# Tuning a minibinder against an ArsR family regulator

The target is an ArsR family transcriptional regulator from Pseudomonadota.

Target sequence: MELDKAAVCLSKLGNPARLAMFRLLVKAGDEGLAVGDIQKELNMPHSTLSHHISHMMTSGLLIQSREGRVLRCRLDYQLTNSLLDYLMEDCCKGLQKA

Starting binder sequence: SEITRLASRLQSLAEQARGKDEEIVIAGALVFALSHAAVKGGVKDPKRIEKIEAFLRHNIRRVKSVLAQ

Computed backbone of the complex, before any changes:
């Protein structure tokens, strides 16, 4: 993962509402959650939720799909794991890489 | 799993900085969420598991050091 991509992902996750949404979707696993269920769990106004979903989709971390009359949100676990790998790069070597 | 245990320990420690250093609280919550996503994604590679565990232990030590100052 490149620095610019990681920075975009981190910028979206560095918000309390979006971080809570991300954690909820991790808990949900591969199936994800319908938008209505996310709204219920996070107890936020619909327009606010839609705004945050759009931000998360811009990073690529959140994938939304239509299932009949329902919009479902899932995490891109491949991208999510790439972000974790970026953060772990040389973490235990100290300041040598400067 | 050991990853889940370490991630929970890190988050618990990072929460002690609430009201004092919100950046640590947010970073702890972020690392917790990313670690759990790795477990939910079915991480099986022993080398990757070892890397994640080392990363979590490193951050636990850092947060302890900050809280002890």
């Amino acid at each position: 993962m490149e620095l610019d991509k990681a920075a975009v992902c981190l910028s979206k996750l560095g918000n309390p509402a979006r971080l809570a949404m991300f954690r909820l979707l991790v808990k949900a696993g591969d199936e994800g959650l319908a938008v209505g269920d996310i709204q219920k769990e996070l107890n936020m106004p619909h327009s606010t939720l839609s705004h945050h979903i759009s931000h998360m989709m811009t990073s690529g971390l959140l994938i939304q799909s239509r299932e009949g009359r329902v919009l479902r949100c899932r995490l891109d676990y491949q991208l999510t794991n790439s972000l974790l790998d970026y953060l772990m790069e040389d973490c235990c070597k100290g300041l040598q890489k400067a | 799993s050991e990853i889940t245990r370490l991630a929970s320990r890190l988050q618990s420690l990072a929460e002690q900085a609430r009201g004092k250093d919100e950046e640590i609280v947010i970073a702890g919550a972020l690392v917790f969420a990313l670690s759990h996503a790795a477990v939910k994604g079915g991480v099986k590679d022993p080398k990757r598991i070892e890397k994640i565990e080392a990363f979590l232990r490193h951050n636990i030590r850092r947060v302890k050091s900050v809280l002890a100052q």

All structures and binding effects here are computed rather than measured, and they may be mistaken.

## 1. L30I

L30 sits in the binder's second helix, where it touches the target's L13. This mutant replaces it with isoleucine, which is the same size but branches closer to the backbone.

Predicted affinity increases sharply, and L30I becomes the baseline, the design on which further mutants are built and judged. I30 keeps the contact with the target's L13 and also reaches its L10. Farther along the helix, the binder's K40 shifts its packing from the target's K27 to G29. The likely gain is in shape, with isoleucine fitting these nonpolar leucines more closely.

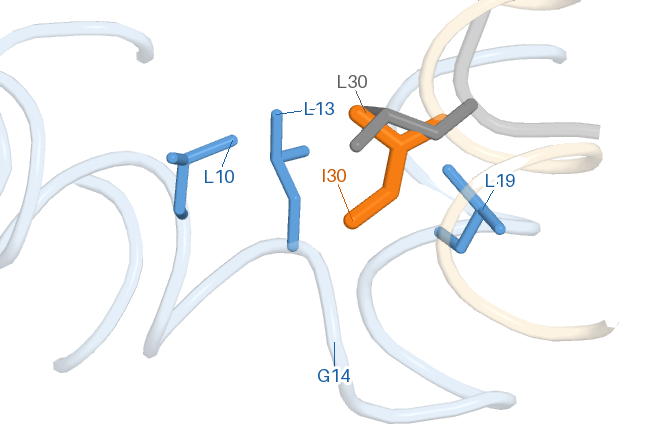
L30I, with the old side chain in gray, the new one in orange, and the target's L10, L13, G14 and L19 in blue. The close-ups each come from a single predicted structure, whose polar contacts are dashed; the text counts only contacts that most of the models share.

## 2. L34K

One turn along the helix, the binder's L34 rests against the target's F22, L83 and L84. Here it becomes lysine, long and positively charged.

The modelled interaction gets much weaker, so L34 stays. The mutant cannot be placed reliably on the target, which leaves its contacts unknown. A plausible reason is that lysine's charge would have to shed water to enter a hydrophobic patch that offers nothing in return.

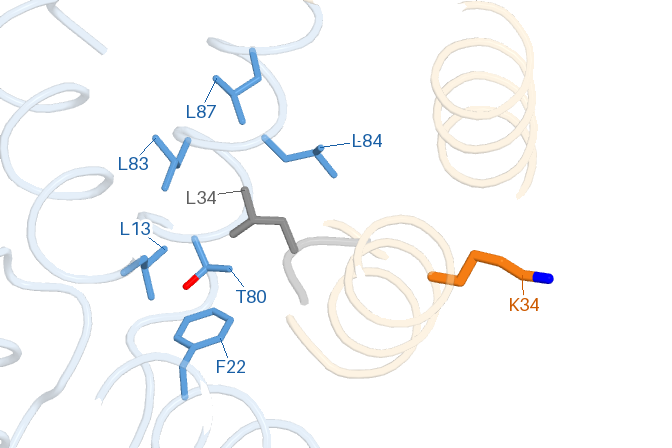
L34K laid onto the baseline's pose, with the target's F22, L83, L84 and their neighbors.

## 3. L34M

This mutant changes the same leucine to methionine, offering the target's F22, L83 and L84 a flexible, unbranched, nonpolar side chain.

Predicted binding is far weaker, and the baseline is unchanged. Again no dependable arrangement of the complex emerges. Since methionine is neutral, charge cannot be the whole story at this position, and the patch probably depends on leucine's particular shape.

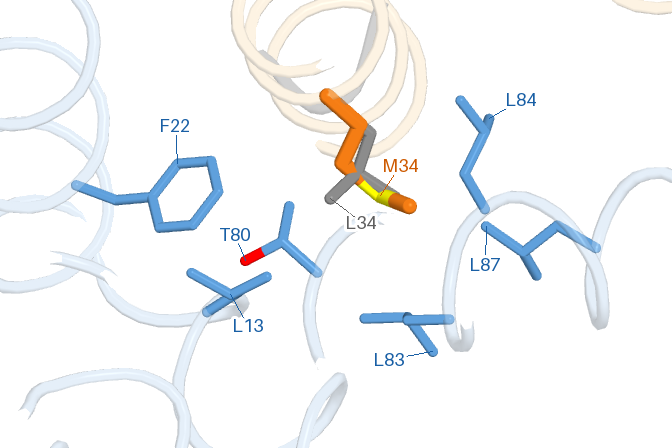
L34M among target residues including F22, L83 and L84.

## 4. I26E

I26, early in the binder's second helix, only grazes the target's G14. The mutation puts a negatively charged glutamate there.

The change is predicted to stabilize the complex, and I26E joins L30I in the baseline. E26 makes fuller contact with the target's G14, though no salt bridge or hydrogen bond to the target appears. Glutamate may suit the edge of the interface because its stem can lie against the target while its charged tip stays in water.

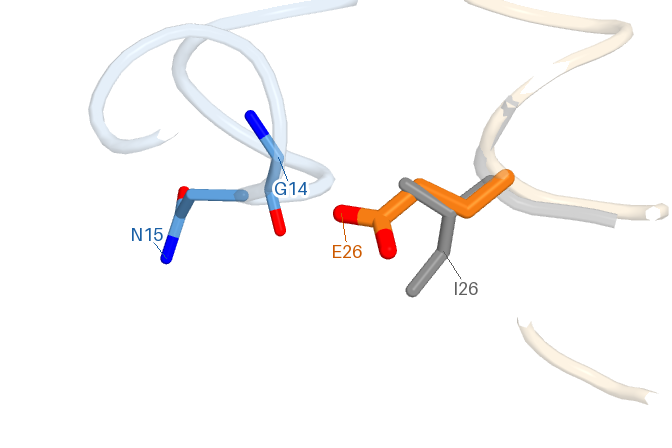
I26E beside the target's G14 and N15.

## 5. A33W

The methyl group of the binder's A33, in the second helix, meets the target's F22 and R23. Tryptophan puts a broad aromatic ring system in its place.

Predicted affinity decreases steeply, and alanine is kept. W33 touches the same target residues plus V26 and K27. Elsewhere, the binder's R48 gains a hydrogen bond to the target's N81, and its F55 meets the target's L84. However, the binder's F32 loses the target's R23, and its A37 loses the target's F22. The ring may be propping the helix away from the surface, at a cost the added contacts do not repay.

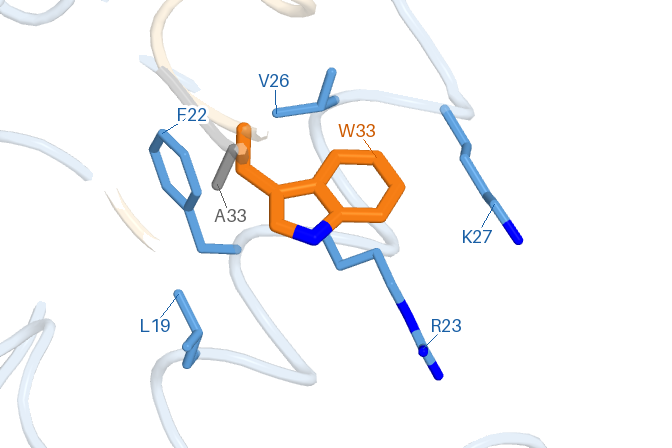
A33W with the target's L19, F22, R23, V26 and K27.

## 6. A27F

A27 also lies in the binder's second helix, but it has no consistent contact with the target. This mutant turns it into phenylalanine.

Predicted binding is stronger, so the baseline now carries I26E/A27F/L30I. F27 has no lasting partner on the target either, and the contacts do not explain the gain. The ring might improve packing within the binder, but that is a guess.

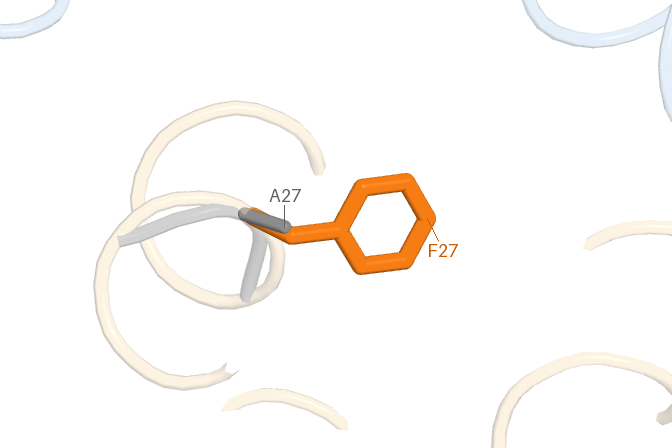
A27F on the binder, with no target residue close enough to be drawn.

## 7. F55M

In the binder's third helix, F55 lays its ring against the target's L87, M88 and C91. The replacement is methionine, also nonpolar but more flexible.

The mutation is predicted to destabilize the complex severely and is dropped. M55 holds on to the target's M88 but loses L87 and C91. A slender chain apparently cannot cover the surface that the flat ring spans.

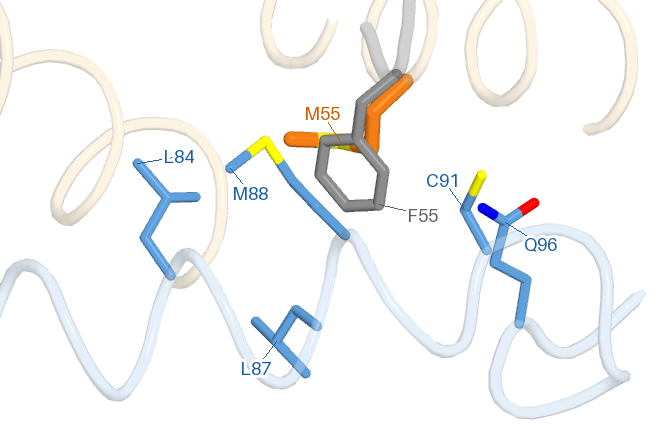
F55M facing target residues including L87, M88 and C91.

## 8. A37L

A37, in the binder's second helix, nestles against the target's V26 and Y77. Leucine extends it with a branched hydrocarbon group.

The modelled interaction gets far weaker, leaving A37 in the baseline. L37 adds the target's L75 and T80 to the existing contacts, while the binder's R48 and H58 pick up the target's N81 and C92, respectively. But the binder's I30 loses the target's L10, and its K40 loses the target's V26. Losses on both sides of the mutation suggest that the extra bulk unseats the helix.

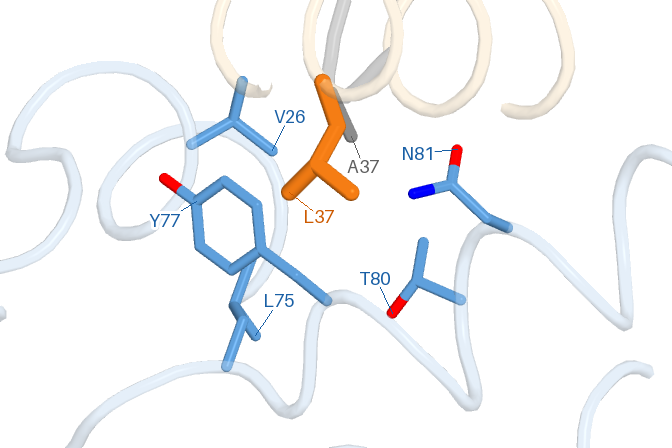
A37L with the target's V26, L75, Y77, T80 and N81.

## 9. L34F

Back at the binder's L34, phenylalanine presents an aromatic ring to the target's F22, L83 and L84.

Predicted affinity decreases greatly, and leucine remains. The mutant's position on the target is too uncertain to read contacts from. The ring is probably too large or too rigid for the space, another sign that being hydrophobic is not enough here.

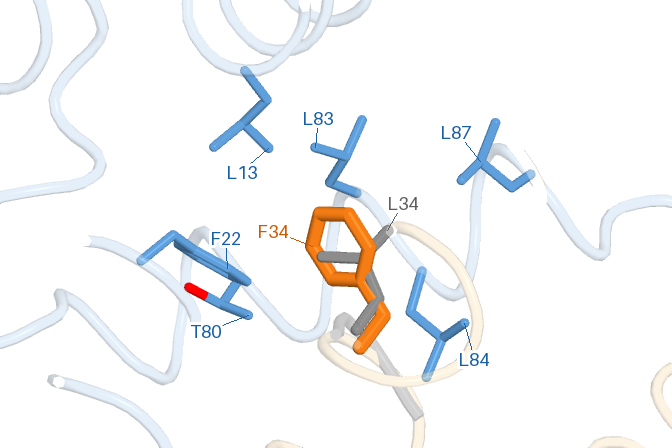
L34F near the target's F22, L83, L84 and surrounding residues.

## 10. R18K

R18 lies in a binder loop and makes no regular contact with the target. Lysine keeps its positive charge on a smaller end group.

Predicted binding is essentially unchanged, and the baseline keeps R18. K18 does not engage the target either, so the interface probably has little chance to sense the swap.

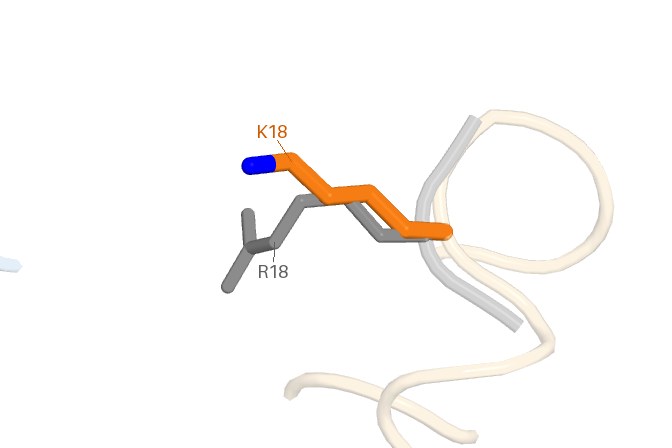
R18K on the binder, with no target residue near enough to show.

## 11. K40S

K40, in the binder's second helix, touches the target's V26 and G29 and forms a hydrogen bond to the backbone of its K27. This mutant shortens it to serine.

The modelled interaction stays about as strong, and the mutation is not carried forward. S40 gives up lysine's contacts but forms a hydrogen bond to the backbone of the target's V26. That new bond may offset what is lost.

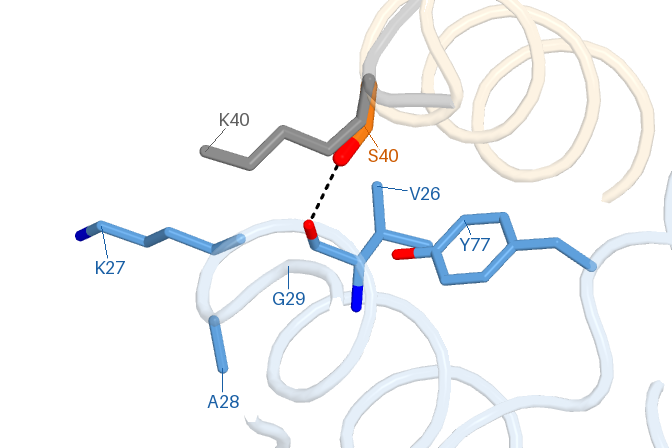
K40S alongside the target's V26, K27, A28, G29 and Y77.

## 12. K51F

The binder's K51 leans on the target's M88 from the third helix. Phenylalanine trades its charged chain for a nonpolar ring.

Predicted affinity holds roughly level, so K51 stays. F51 touches the target's M88 and also C92. The added contact may be too peripheral to count for much.

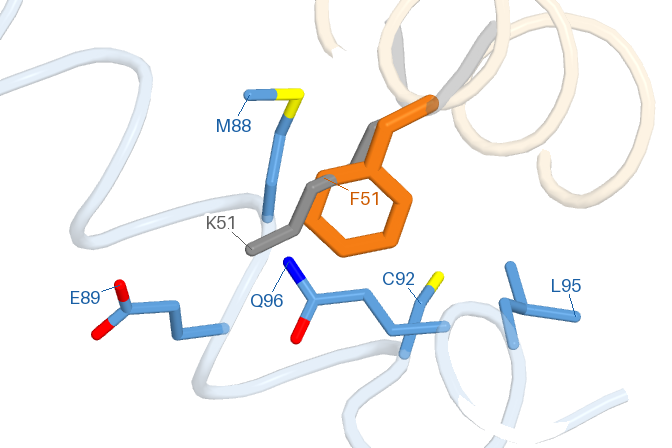
K51F with target residues including M88, E89 and C92.

## 13. A37Q

This mutant returns to the binder's A37, next to the target's V26 and Y77, and installs a flexible, polar glutamine.

Predicted binding is weaker, and the baseline retains alanine. Like leucine, Q37 keeps those contacts and reaches the target's L75 and T80, though its penalty is smaller. Both results suggest a cramped site, where glutamine's flexibility may relieve some of the crowding.

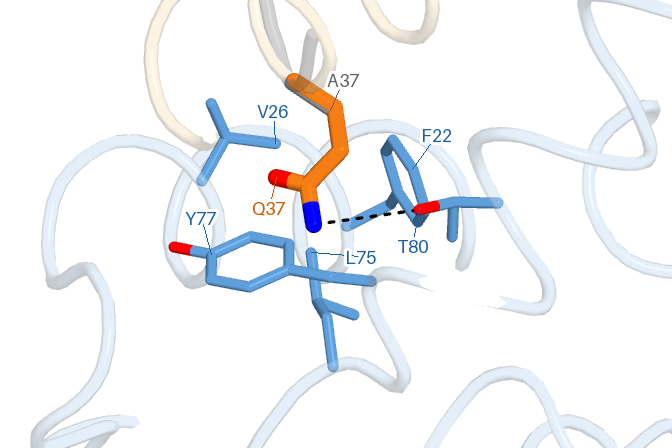
A37Q among the target's F22, V26, L75, Y77 and T80.

## 14. H58F

H58, in the binder's third helix, contacts the target's C91. Here its polar ring gives way to the nonpolar ring of phenylalanine.

The predicted stability of the complex hardly moves, and H58 is kept. F58 meets the same target cysteine, which suggests that either ring will serve and that histidine's nitrogens contribute little.

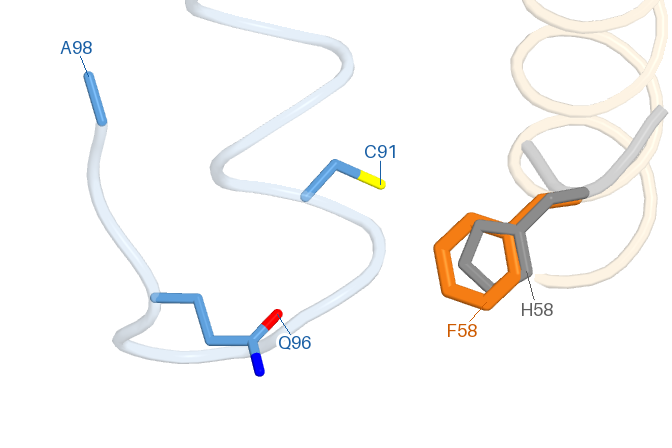
H58F beside the target's C91, Q96 and A98.

## 15. F55V

The binder's F55, which spans the target's L87, M88 and C91, now becomes valine, a compact, branched hydrophobic residue.

The modelled interaction gets much weaker, so phenylalanine stays. V55 touches the target's M88 and C92 but misses L87 and C91. Its binder neighbors K51, I52 and H58 also lose the target's M88, L84 and C91, respectively. As with methionine, lost coverage is the likely cause, and here it seems to loosen much of the third helix's grip.

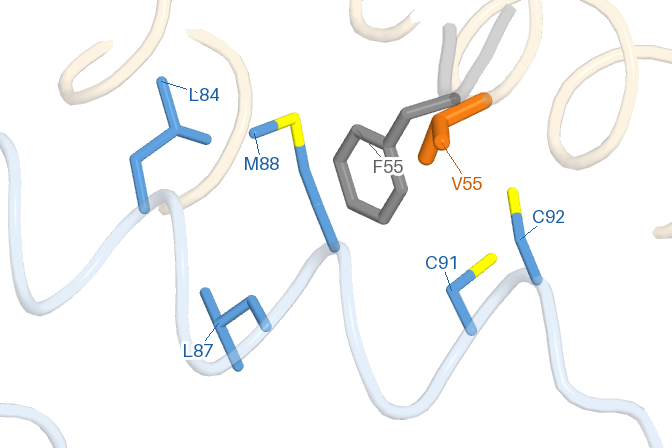
F55V with the target's L84, L87, M88, C91 and C92.

## 16. L34E

Glutamate replaces the binder's L34, bringing a negative charge to the spot where leucine meets the target's F22, L83 and L84.

This is predicted to destabilize the complex heavily, and the baseline stands. E34 still touches the target's L83 and L84 but loses F22, while the binder's H58 gains the target's C92. Glutamate probably fails to reproduce leucine's fit, with the added cost of putting a charge among nonpolar side chains.

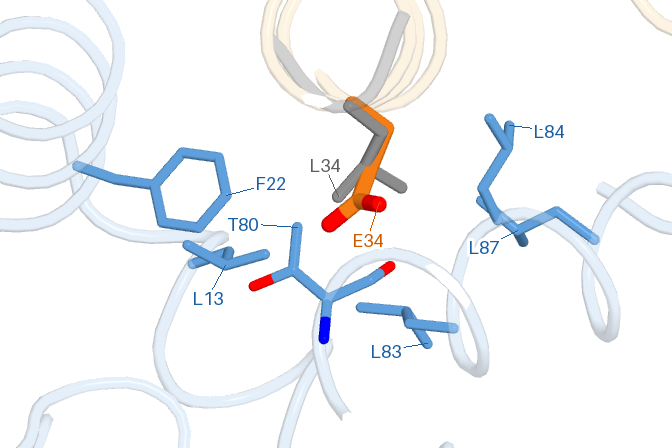
L34E set among the target's F22, L83, L84 and nearby residues.

## 17. R62Y

R62, toward the binder's C-terminus, has no persistent contact with the target. The mutation exchanges it for a neutral, aromatic tyrosine.

Predicted affinity is about the same, and R62 remains. Y62 finds no steady partner on the target either, so this position likely falls outside the binding surface.

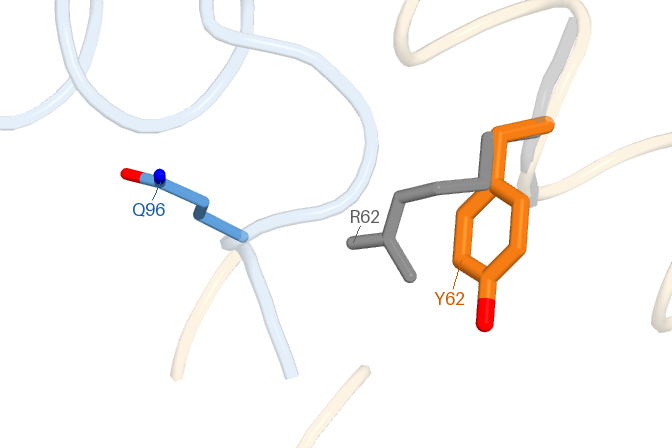
R62Y with the target's Q96.

## What this target wants from a binder

The best design overall is I26E/A27F/L30I, with a confidently modelled interface and much stronger predicted binding than the start.

Final binder sequence: SEITRLASRLQSLAEQARGKDEEIVEFGAIVFALSHAAVKGGVKDPKRIEKIEAFLRHNIRRVKSVLAQ

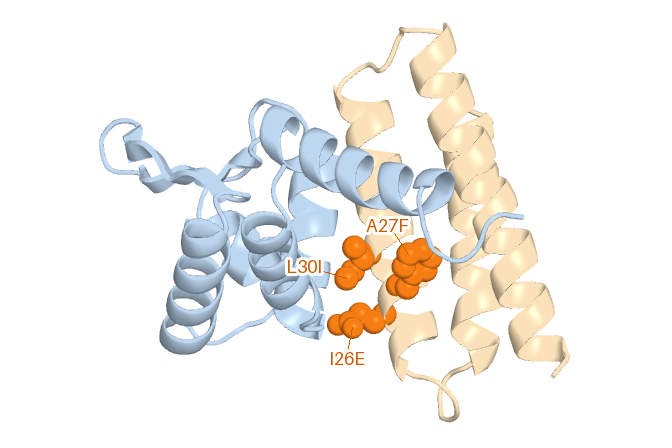
The final complex, with the target in pale blue, the binder in pale orange and the I26E/A27F/L30I side chains as orange spheres.

The predictions favor a pair of helices whose nonpolar side chains closely match the target's shape. Isoleucine at binder position 30 covers the target's L10 and L13, leucine at 34 fits its F22, L83 and L84, and phenylalanine at 55 spans its L87, M88 and C91. Alanines at binder positions 33 and 37 appear to let the second helix sit close. The binder's I52 against the target's L84 and M88, and a salt bridge from its R48 to the target's D85, also feature, though neither is tested by mutation.

Around this core, the predictions favor glutamate at binder position 26 and, for unclear reasons, phenylalanine at 27. The swaps tried at 18, 40, 51, 58 and 62 make little difference. The changes to avoid are adding bulk at 33 or 37, giving up the ring at 55, and altering shape or charge at 34. A larger side chain can touch more of this target and still lower predicted affinity.